# Nanobody variants against a nucleotidyltransferase domain-containing protein

Target, a nucleotidyltransferase domain-containing protein from Bacillota: MAETVYTKSELIAVLRDFSREFQIPAVYLFGSYARDEATPESDVDIVIDSRNIHGLLKFERARQYLSSRLGKLIDMISMQAIEDEKDFPYRKSFMLSYLKDRVKIDV

Starting nanobody, numbered sequentially along the chain: EVQLVESGGGVVQPGGSLRLSCAASGSISSKYLMAWYRQAPGKQRELVALIDEDGYTVSADSVKGRFTISRVNAKDTVYLQMNSLRPEDTALYYCYMAQQIGSPIYAYWGQGTLVTVSS

Folding the sequences together gives this model.
Amino acid sequence: MAETVYTKSELIAVLRDFSREFQIPAVYLFGSYARDEATPESDVDIVIDSRNIHGLLKFERARQYLSSRLGKLIDMISMQAIEDEKDFPYRKSFMLSYLKDRVKIDV
Amino acid sequence: EVQLVESGGGVVQPGGSLRLSCAASGSISSKYLMAWYRQAPGKQRELVALIDEDGYTVSADSVKGRFTISRVNAKDTVYLQMNSLRPEDTALYYCYMAQQIGSPIYAYWGQGTLVTVSS
């Protein structure tokens, strides 16, 4: 079990490298790291613009790359999936929290 | 919504075999990847094997030659045949699925099935 709690600055640096490696135009951090509430057990939660990730194998390789770099479970959501489901009733609570808490990572 | 149900875990002696199953149910597209991950206590979750939407497989170096992933598309079920098991294979094994429906990509995890390799 990884015992590290990253600072937001440390995460941003790794996420910028990740974005460059996989040609990801936009990354948003959300969840406990975005709220400054992370614990050693916290996942790293991100939304990515996956327009340049072609195929499911490359999507999974991207997630694994980041997981290996951070030693953490990565909950990675396609921005396109968020957009497709944003108005679904079961997504309402998630969307409110995500939009309130998210931190955009510029690349 | 997709649900993943793992089965086939258990206790086995070194050198033994197990076969894990993961059945996917719900709103499943024709284009999906399924994988097995594992997590031992105090370790990060790691890829064991995957099978992508085209049937291409990838396995971790630590399990190559011993574990084989396969899929039955008609049942939306993936299997992991685990041979020549070692104590270091002891872990909680999770089923993972990613699917693409148009542009969006969706990902799902199962609850895990425990594999214990000990004398």

The structures and binding outcomes described here are all computed predictions, not measurements.

1. L33M with L50G sharply decreases predicted affinity. In the starting design, the binder's Leu33 in CDR1 packs against target Leu56, and its Leu50 in CDR2 against target Leu57. The variant cannot be placed reliably on the target. Disturbing these hydrophobic pairings is a plausible cause, though the edits cannot be judged separately. The starting design remains the running best.

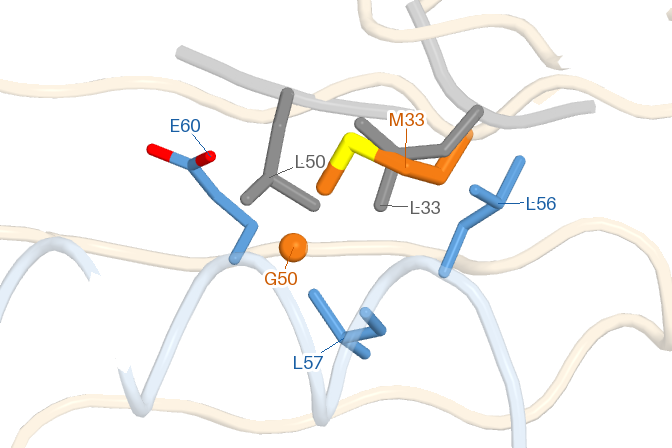
L33M and L50G near target Leu56, Leu57 and Glu60, with old side chains in gray, new ones in orange and target residues in blue. Here and below, any dashes link polar atoms that lie close in one sampled model; some don't hold up in repeat predictions, and the text doesn't count them.

2. With V58E, A98L and I105T, predicted affinity increases. In CDR2, Val58 only grazed target Arg61, whereas Glu58 forms a salt bridge with it. In CDR3, Leu98 reaches target Leu56, Phe59 and Glu60, apparently filling space that alanine left open. Thr105 gives up isoleucine's contact with target Leu56, keeps Phe59 and adds a backbone hydrogen bond to Ser78. Binder Tyr96 also engages target Arg63, while the framework loses some packing. Any of the edits could contribute, and all three enter the running best.

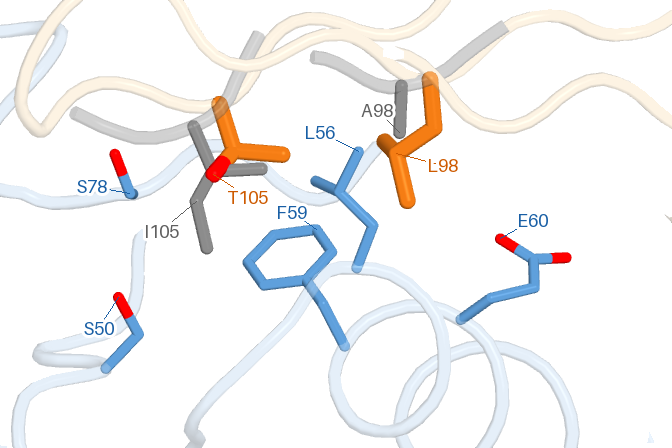
I105T and A98L with target Leu56, Phe59, Glu60 and Ser78.

3. Combining L50P, Y96W and Q100P causes a large decrease in predicted affinity, and no dependable complex emerges. Tyr96 in CDR3 had packed against and hydrogen-bonded to both Glu60 and Arg63 on a target helix. Tryptophan is bulkier and lacks the hydroxyl, and the prolines may strain the binder's backbone.

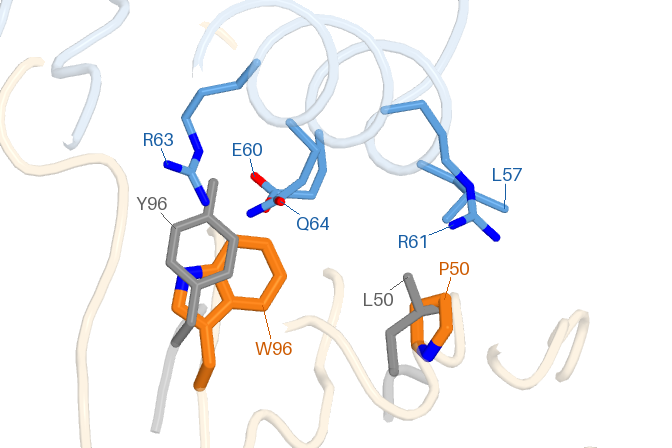
Y96W and L50P with target Leu57, Glu60 and Arg63.

4. L33G and S103A together decrease predicted affinity steeply. Leu33 had covered target Leu56 and Leu57, but glycine hardly reaches Leu57, and Ala103 in CDR3 loses serine's contact with target Gln80. The binder shifts, and its framework residues Gln44 and Arg45 come off target Gly71 and Leu73. Leu33 may help hold the pose, although it is not changed alone.

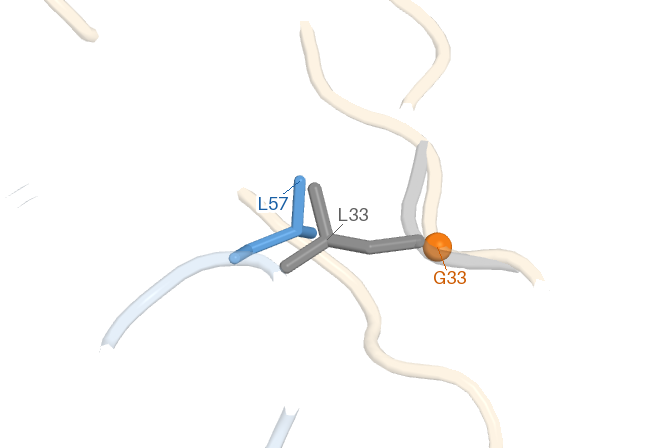
L33G near target Leu57, with the old binder laid onto the new pose.

5. For E53R, Y96I and S103T, predicted affinity decreases greatly. Glu53 in CDR2 had packed on target Leu56 and hydrogen-bonded to its backbone, and Ser103 had touched target Gln80. The model gives no trustworthy arrangement to inspect, but isoleucine cannot supply the side-chain hydrogen bonds of Tyr96.

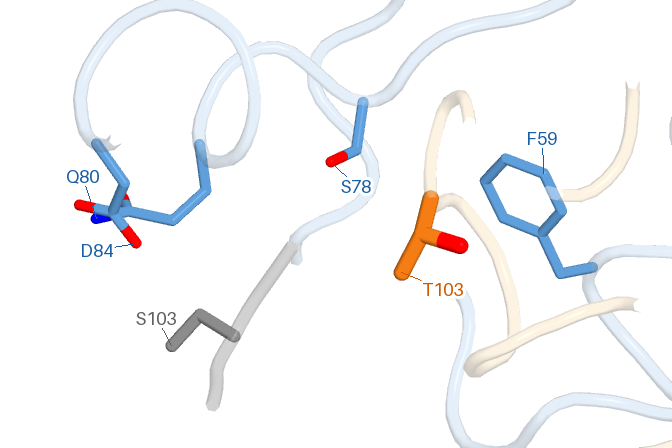
S103T near target Gln80 and Asp84, with the variant laid onto the earlier design's pose.

6. Y32R, L50T and E58Q decrease predicted affinity. Position 32 in CDR1 only brushes target Leu56 with either side chain. Thr50 loses target Leu57, as does nearby binder Tyr56, and Gln58 reduces the salt bridge with target Arg61 to a hydrogen bond. Both the thinner hydrophobic cover and the missing charge could matter.

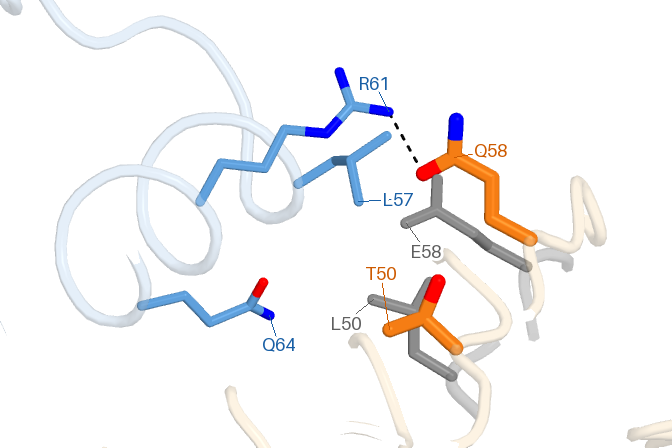
E58Q and L50T with target Leu57, Arg61 and Gln64.

7. P104L leaves predicted affinity essentially unchanged. At this CDR3 position, leucine packs against target Gln80, Ala81 and Asp84, as proline did. Binder Thr105 loses its hydrogen bond to target Ser78, and Tyr106 its contact with Ala81. The larger side chain brings no net benefit, so the running best keeps Pro104.

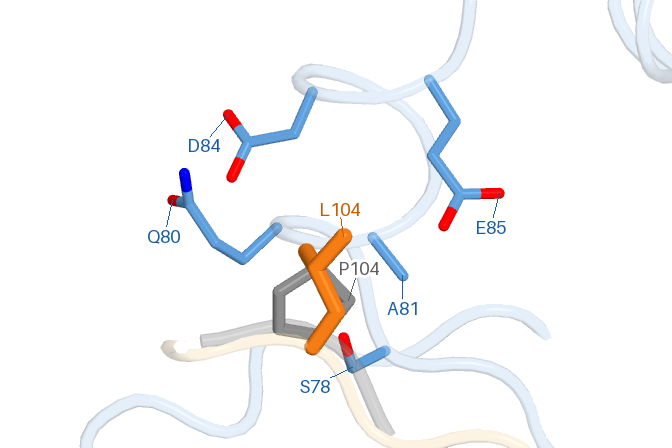
P104L with target Gln80, Ala81 and Asp84.

8. Y96M, L98G and T105N bring a major decrease in predicted affinity. Neither Met96 nor Gly98 keeps a stable contact with the target, and the binder adopts a different pose, with Asn105 hydrogen-bonding to target Asp43 and Asp75. These new bonds apparently cannot replace the hold on target Leu56, Phe59, Glu60 and Arg63.

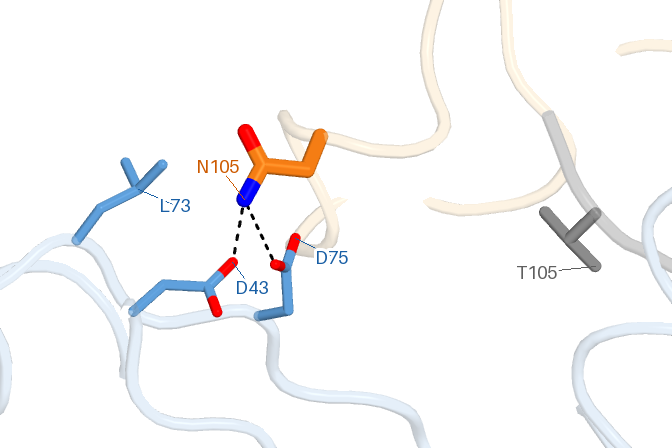
T105N with target Asp43, Leu73 and Asp75, with the old binder laid onto the new pose.

9. Predicted affinity decreases with Y96Q and P104V. Gln96 still hydrogen-bonds to target Glu60, but loses Arg63 and the packing that the ring provided. Val104 keeps target Gln80 and Ala81 without Asp84, and binder Thr105 loses its bond to target Ser78. Glutamine seems to do only part of tyrosine's job, though valine may share in the decrease.

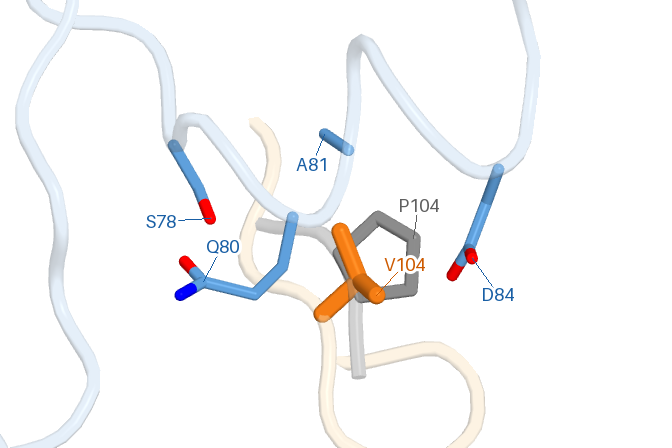
P104V with target Gln80, Ala81 and Asp84.

10. D52N, E53L and Y96L decrease predicted affinity by a wide margin, leaving the binding mode unresolved. Asp52 in CDR2 had little contact with target Leu57 to lose. The leucines, however, remove the polar groups with which Glu53 and Tyr96 could hydrogen-bond to the target. Their separate effects are unknown.

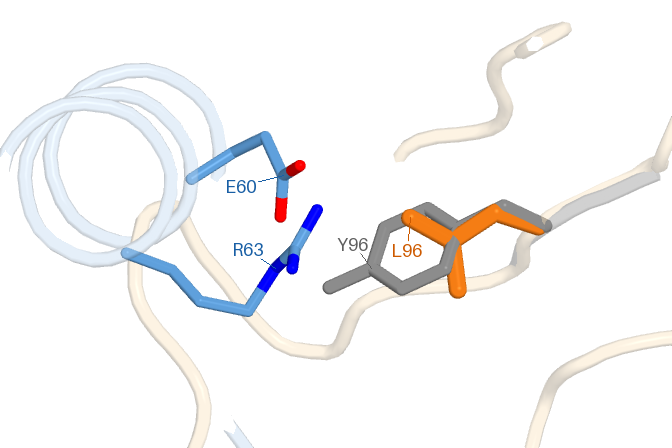
Y96L near target Glu60 and Arg63, with the variant laid onto the earlier design's pose.

11. When L50F, E58R and Y96E are combined, predicted affinity decreases drastically. No reliable complex is found, but in the earlier pose Arg58 would face target Arg61 and Glu96 would face target Glu60. Like-charge repulsion is a reasonable suspicion, as is crowding by Phe50 at target Leu57.

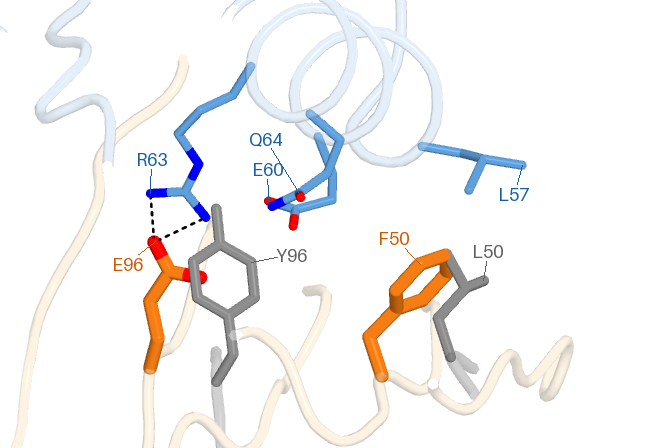
Y96E and L50F with target Leu57, Glu60 and Arg63.

12. P104A increases predicted affinity and joins the running best. Alanine keeps the packing against target Gln80 and Ala81 and drops Asp84, so the contacts do not explain the gain. Since leucine was neutral here, removing proline is not enough; a small side chain may simply let the loop settle more comfortably.

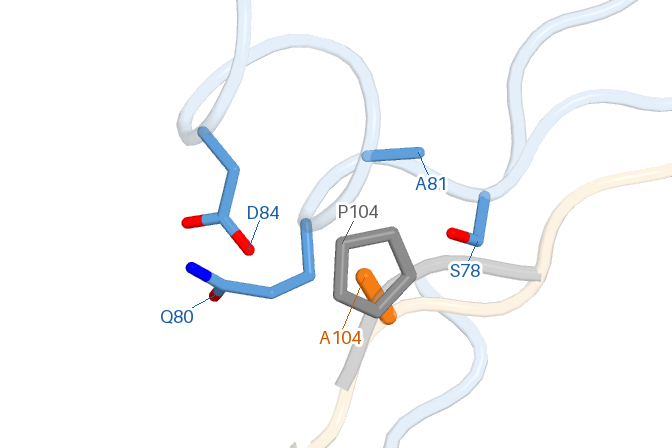
P104A with target Gln80, Ala81 and Asp84.

13. Pairing L33V with Y96Q decreases predicted affinity severely, and the binder has no well-defined placement. Shorter valine may fail to span target Leu56 and Leu57. Y96Q was less damaging in variant 9, which suggests that Val33 adds to the loss, although position 104 also differs.

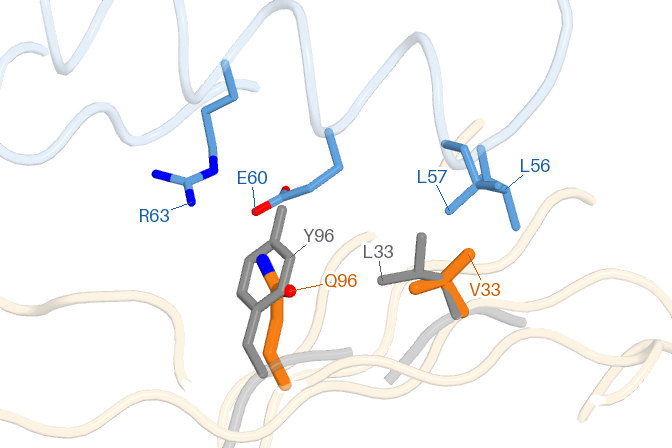
L33V and Y96Q with target Leu56, Leu57, Glu60 and Arg63.

14. With E53S and Y106R, predicted affinity increases. Ser53 gives up glutamate's contacts with target Leu56, so those appear dispensable. In CDR3, Tyr106 had lain against target Ala81 and Glu85; Arg106 forms a salt bridge with Glu85 and packs against Ile77 and Arg91, despite the latter's like charge. Binder Thr105 gains a main-chain to main-chain hydrogen bond with target Ser78. Arginine offers the more obvious explanation, but is not tested alone. Both edits are carried forward.

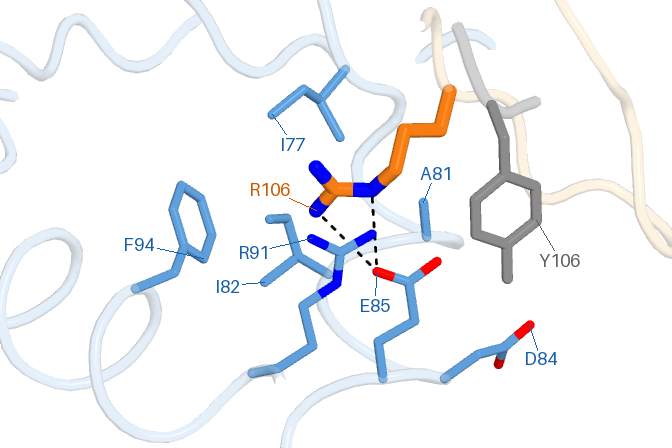
Y106R with target Ile77, Ala81, Glu85 and Arg91.

15. M34I makes no appreciable difference to predicted affinity. Neither side chain at this CDR1 position has a lasting contact with the target, which fits the result. The running best retains Met34.

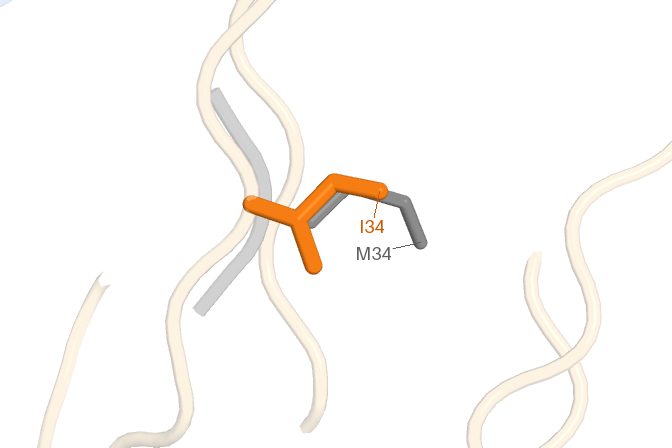
M34I, with no target residue close enough to be drawn.

16. A large decrease in predicted affinity follows L33F, L50I and Y56K. Phe33 keeps target Leu56 and Leu57 and adds Glu60, but Ile50 scarcely meets Leu57, and Lys56 in CDR2 loses tyrosine's packing against it. Binder Tyr96 also stops packing on target Arg63. The added contact at position 33 seems not to compensate for these losses.

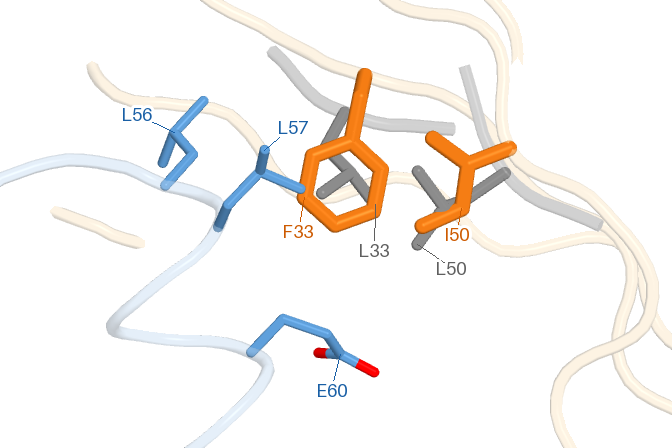
L33F and L50I with target Leu56, Leu57 and Glu60.

17. On its own, L50W strongly decreases predicted affinity. Tryptophan still packs against target Leu57, but binder Tyr56 no longer does, suggesting that the large ring crowds out its neighbor. Smaller and differently branched replacements also appeared only in weaker variants, so shape probably matters here as well as hydrophobicity.

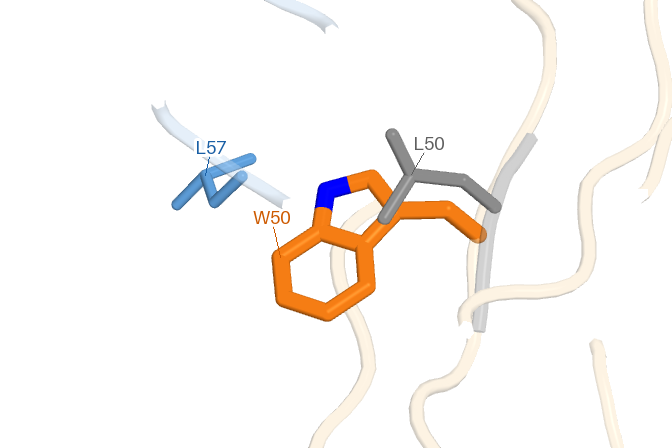
L50W beside target Leu57.

18. T105V, R106H and Y108H lead to a decrease in predicted affinity. Val105 adds packing on target Leu56 but loses the main-chain to main-chain bond with Ser78. His106 hydrogen-bonds to target Glu85 in place of the salt bridge and no longer reaches Ile77 or Arg91. Position 108 in CDR3 loses only a marginal contact with target Arg91, so the changes at 105 and 106 are the likelier causes.

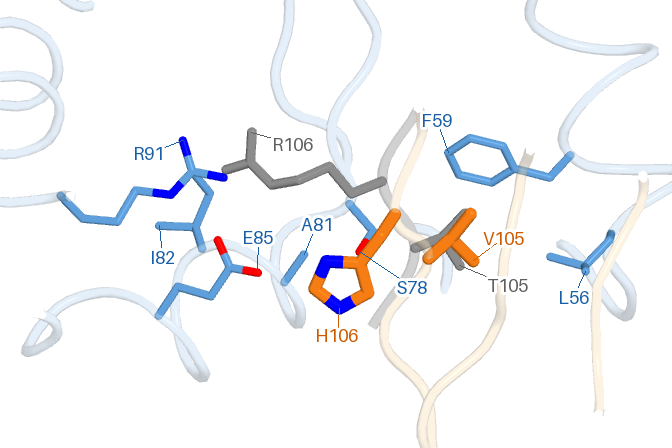
R106H and T105V with target Leu56, Phe59, Ser78, Glu85 and Arg91.

19. Y96T alone decreases predicted affinity sharply. Threonine retains a hydroxyl but appears too short to use it: the contacts with target Glu60 vanish and Arg63 is only grazed. Framework Tyr37 also loses its hydrogen bonds to target Arg63 and Gln64. Tyr96 thus seems to support a wider polar network, consistent with the decrease in every variant that replaces it.

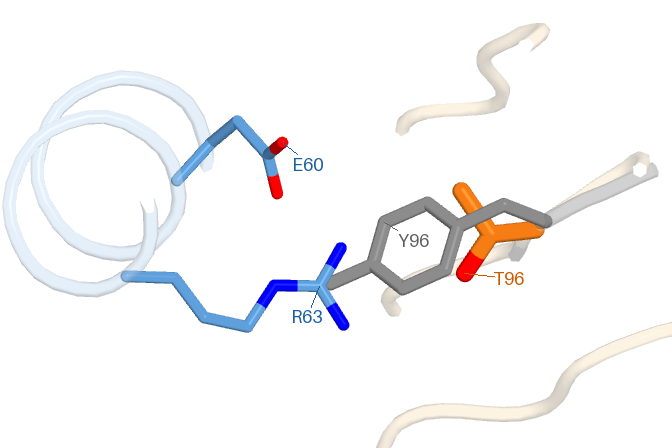
Y96T with target Glu60 and Arg63.

The best design overall is variant 14, which carries E53S, V58E, A98L, P104A, I105T and Y106R. Its modelled interface is confident, and its predicted affinity is far higher than at the start.

Final sequence: EVQLVESGGGVVQPGGSLRLSCAASGSISSKYLMAWYRQAPGKQRELVALIDSDGYTESADSVKGRFTISRVNAKDTVYLQMNSLRPEDTALYYCYMLQQIGSATRAYWGQGTLVTVSS

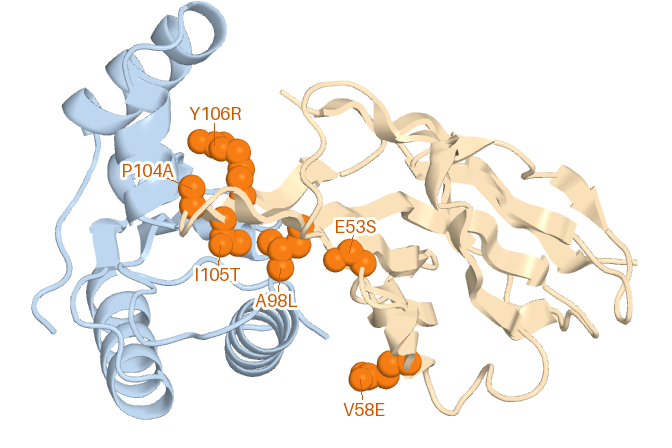
The whole final complex, with the target in pale blue, the binder in pale orange and the side chains that differ from the start as orange spheres.

The predictions favor a binder that covers the target's helical Leu56, Leu57 and Phe59 with closely fitting hydrophobic groups: leucines at binder positions 33, 50 and 98, and tyrosine at 56. Beside this patch, target Glu60 and Arg63 are best met by Tyr96, whose ring packs while its hydroxyl hydrogen-bonds, with support from Tyr37. The single edits make the clearest case for keeping Leu50 and Tyr96.

Around that core, the favored designs place an acid at binder position 58 opposite target Arg61, and arginine at 106 opposite Glu85, though both arrived alongside other edits. They use a small alanine at 104 against target Gln80 and Ala81, and threonine at 105, packing on Phe59 with its backbone bonded to Ser78. The predictions argue against replacing Tyr96, enlarging or shrinking Leu50, trimming Leu33 or Leu98, and removing or reversing the charges that form the salt bridges.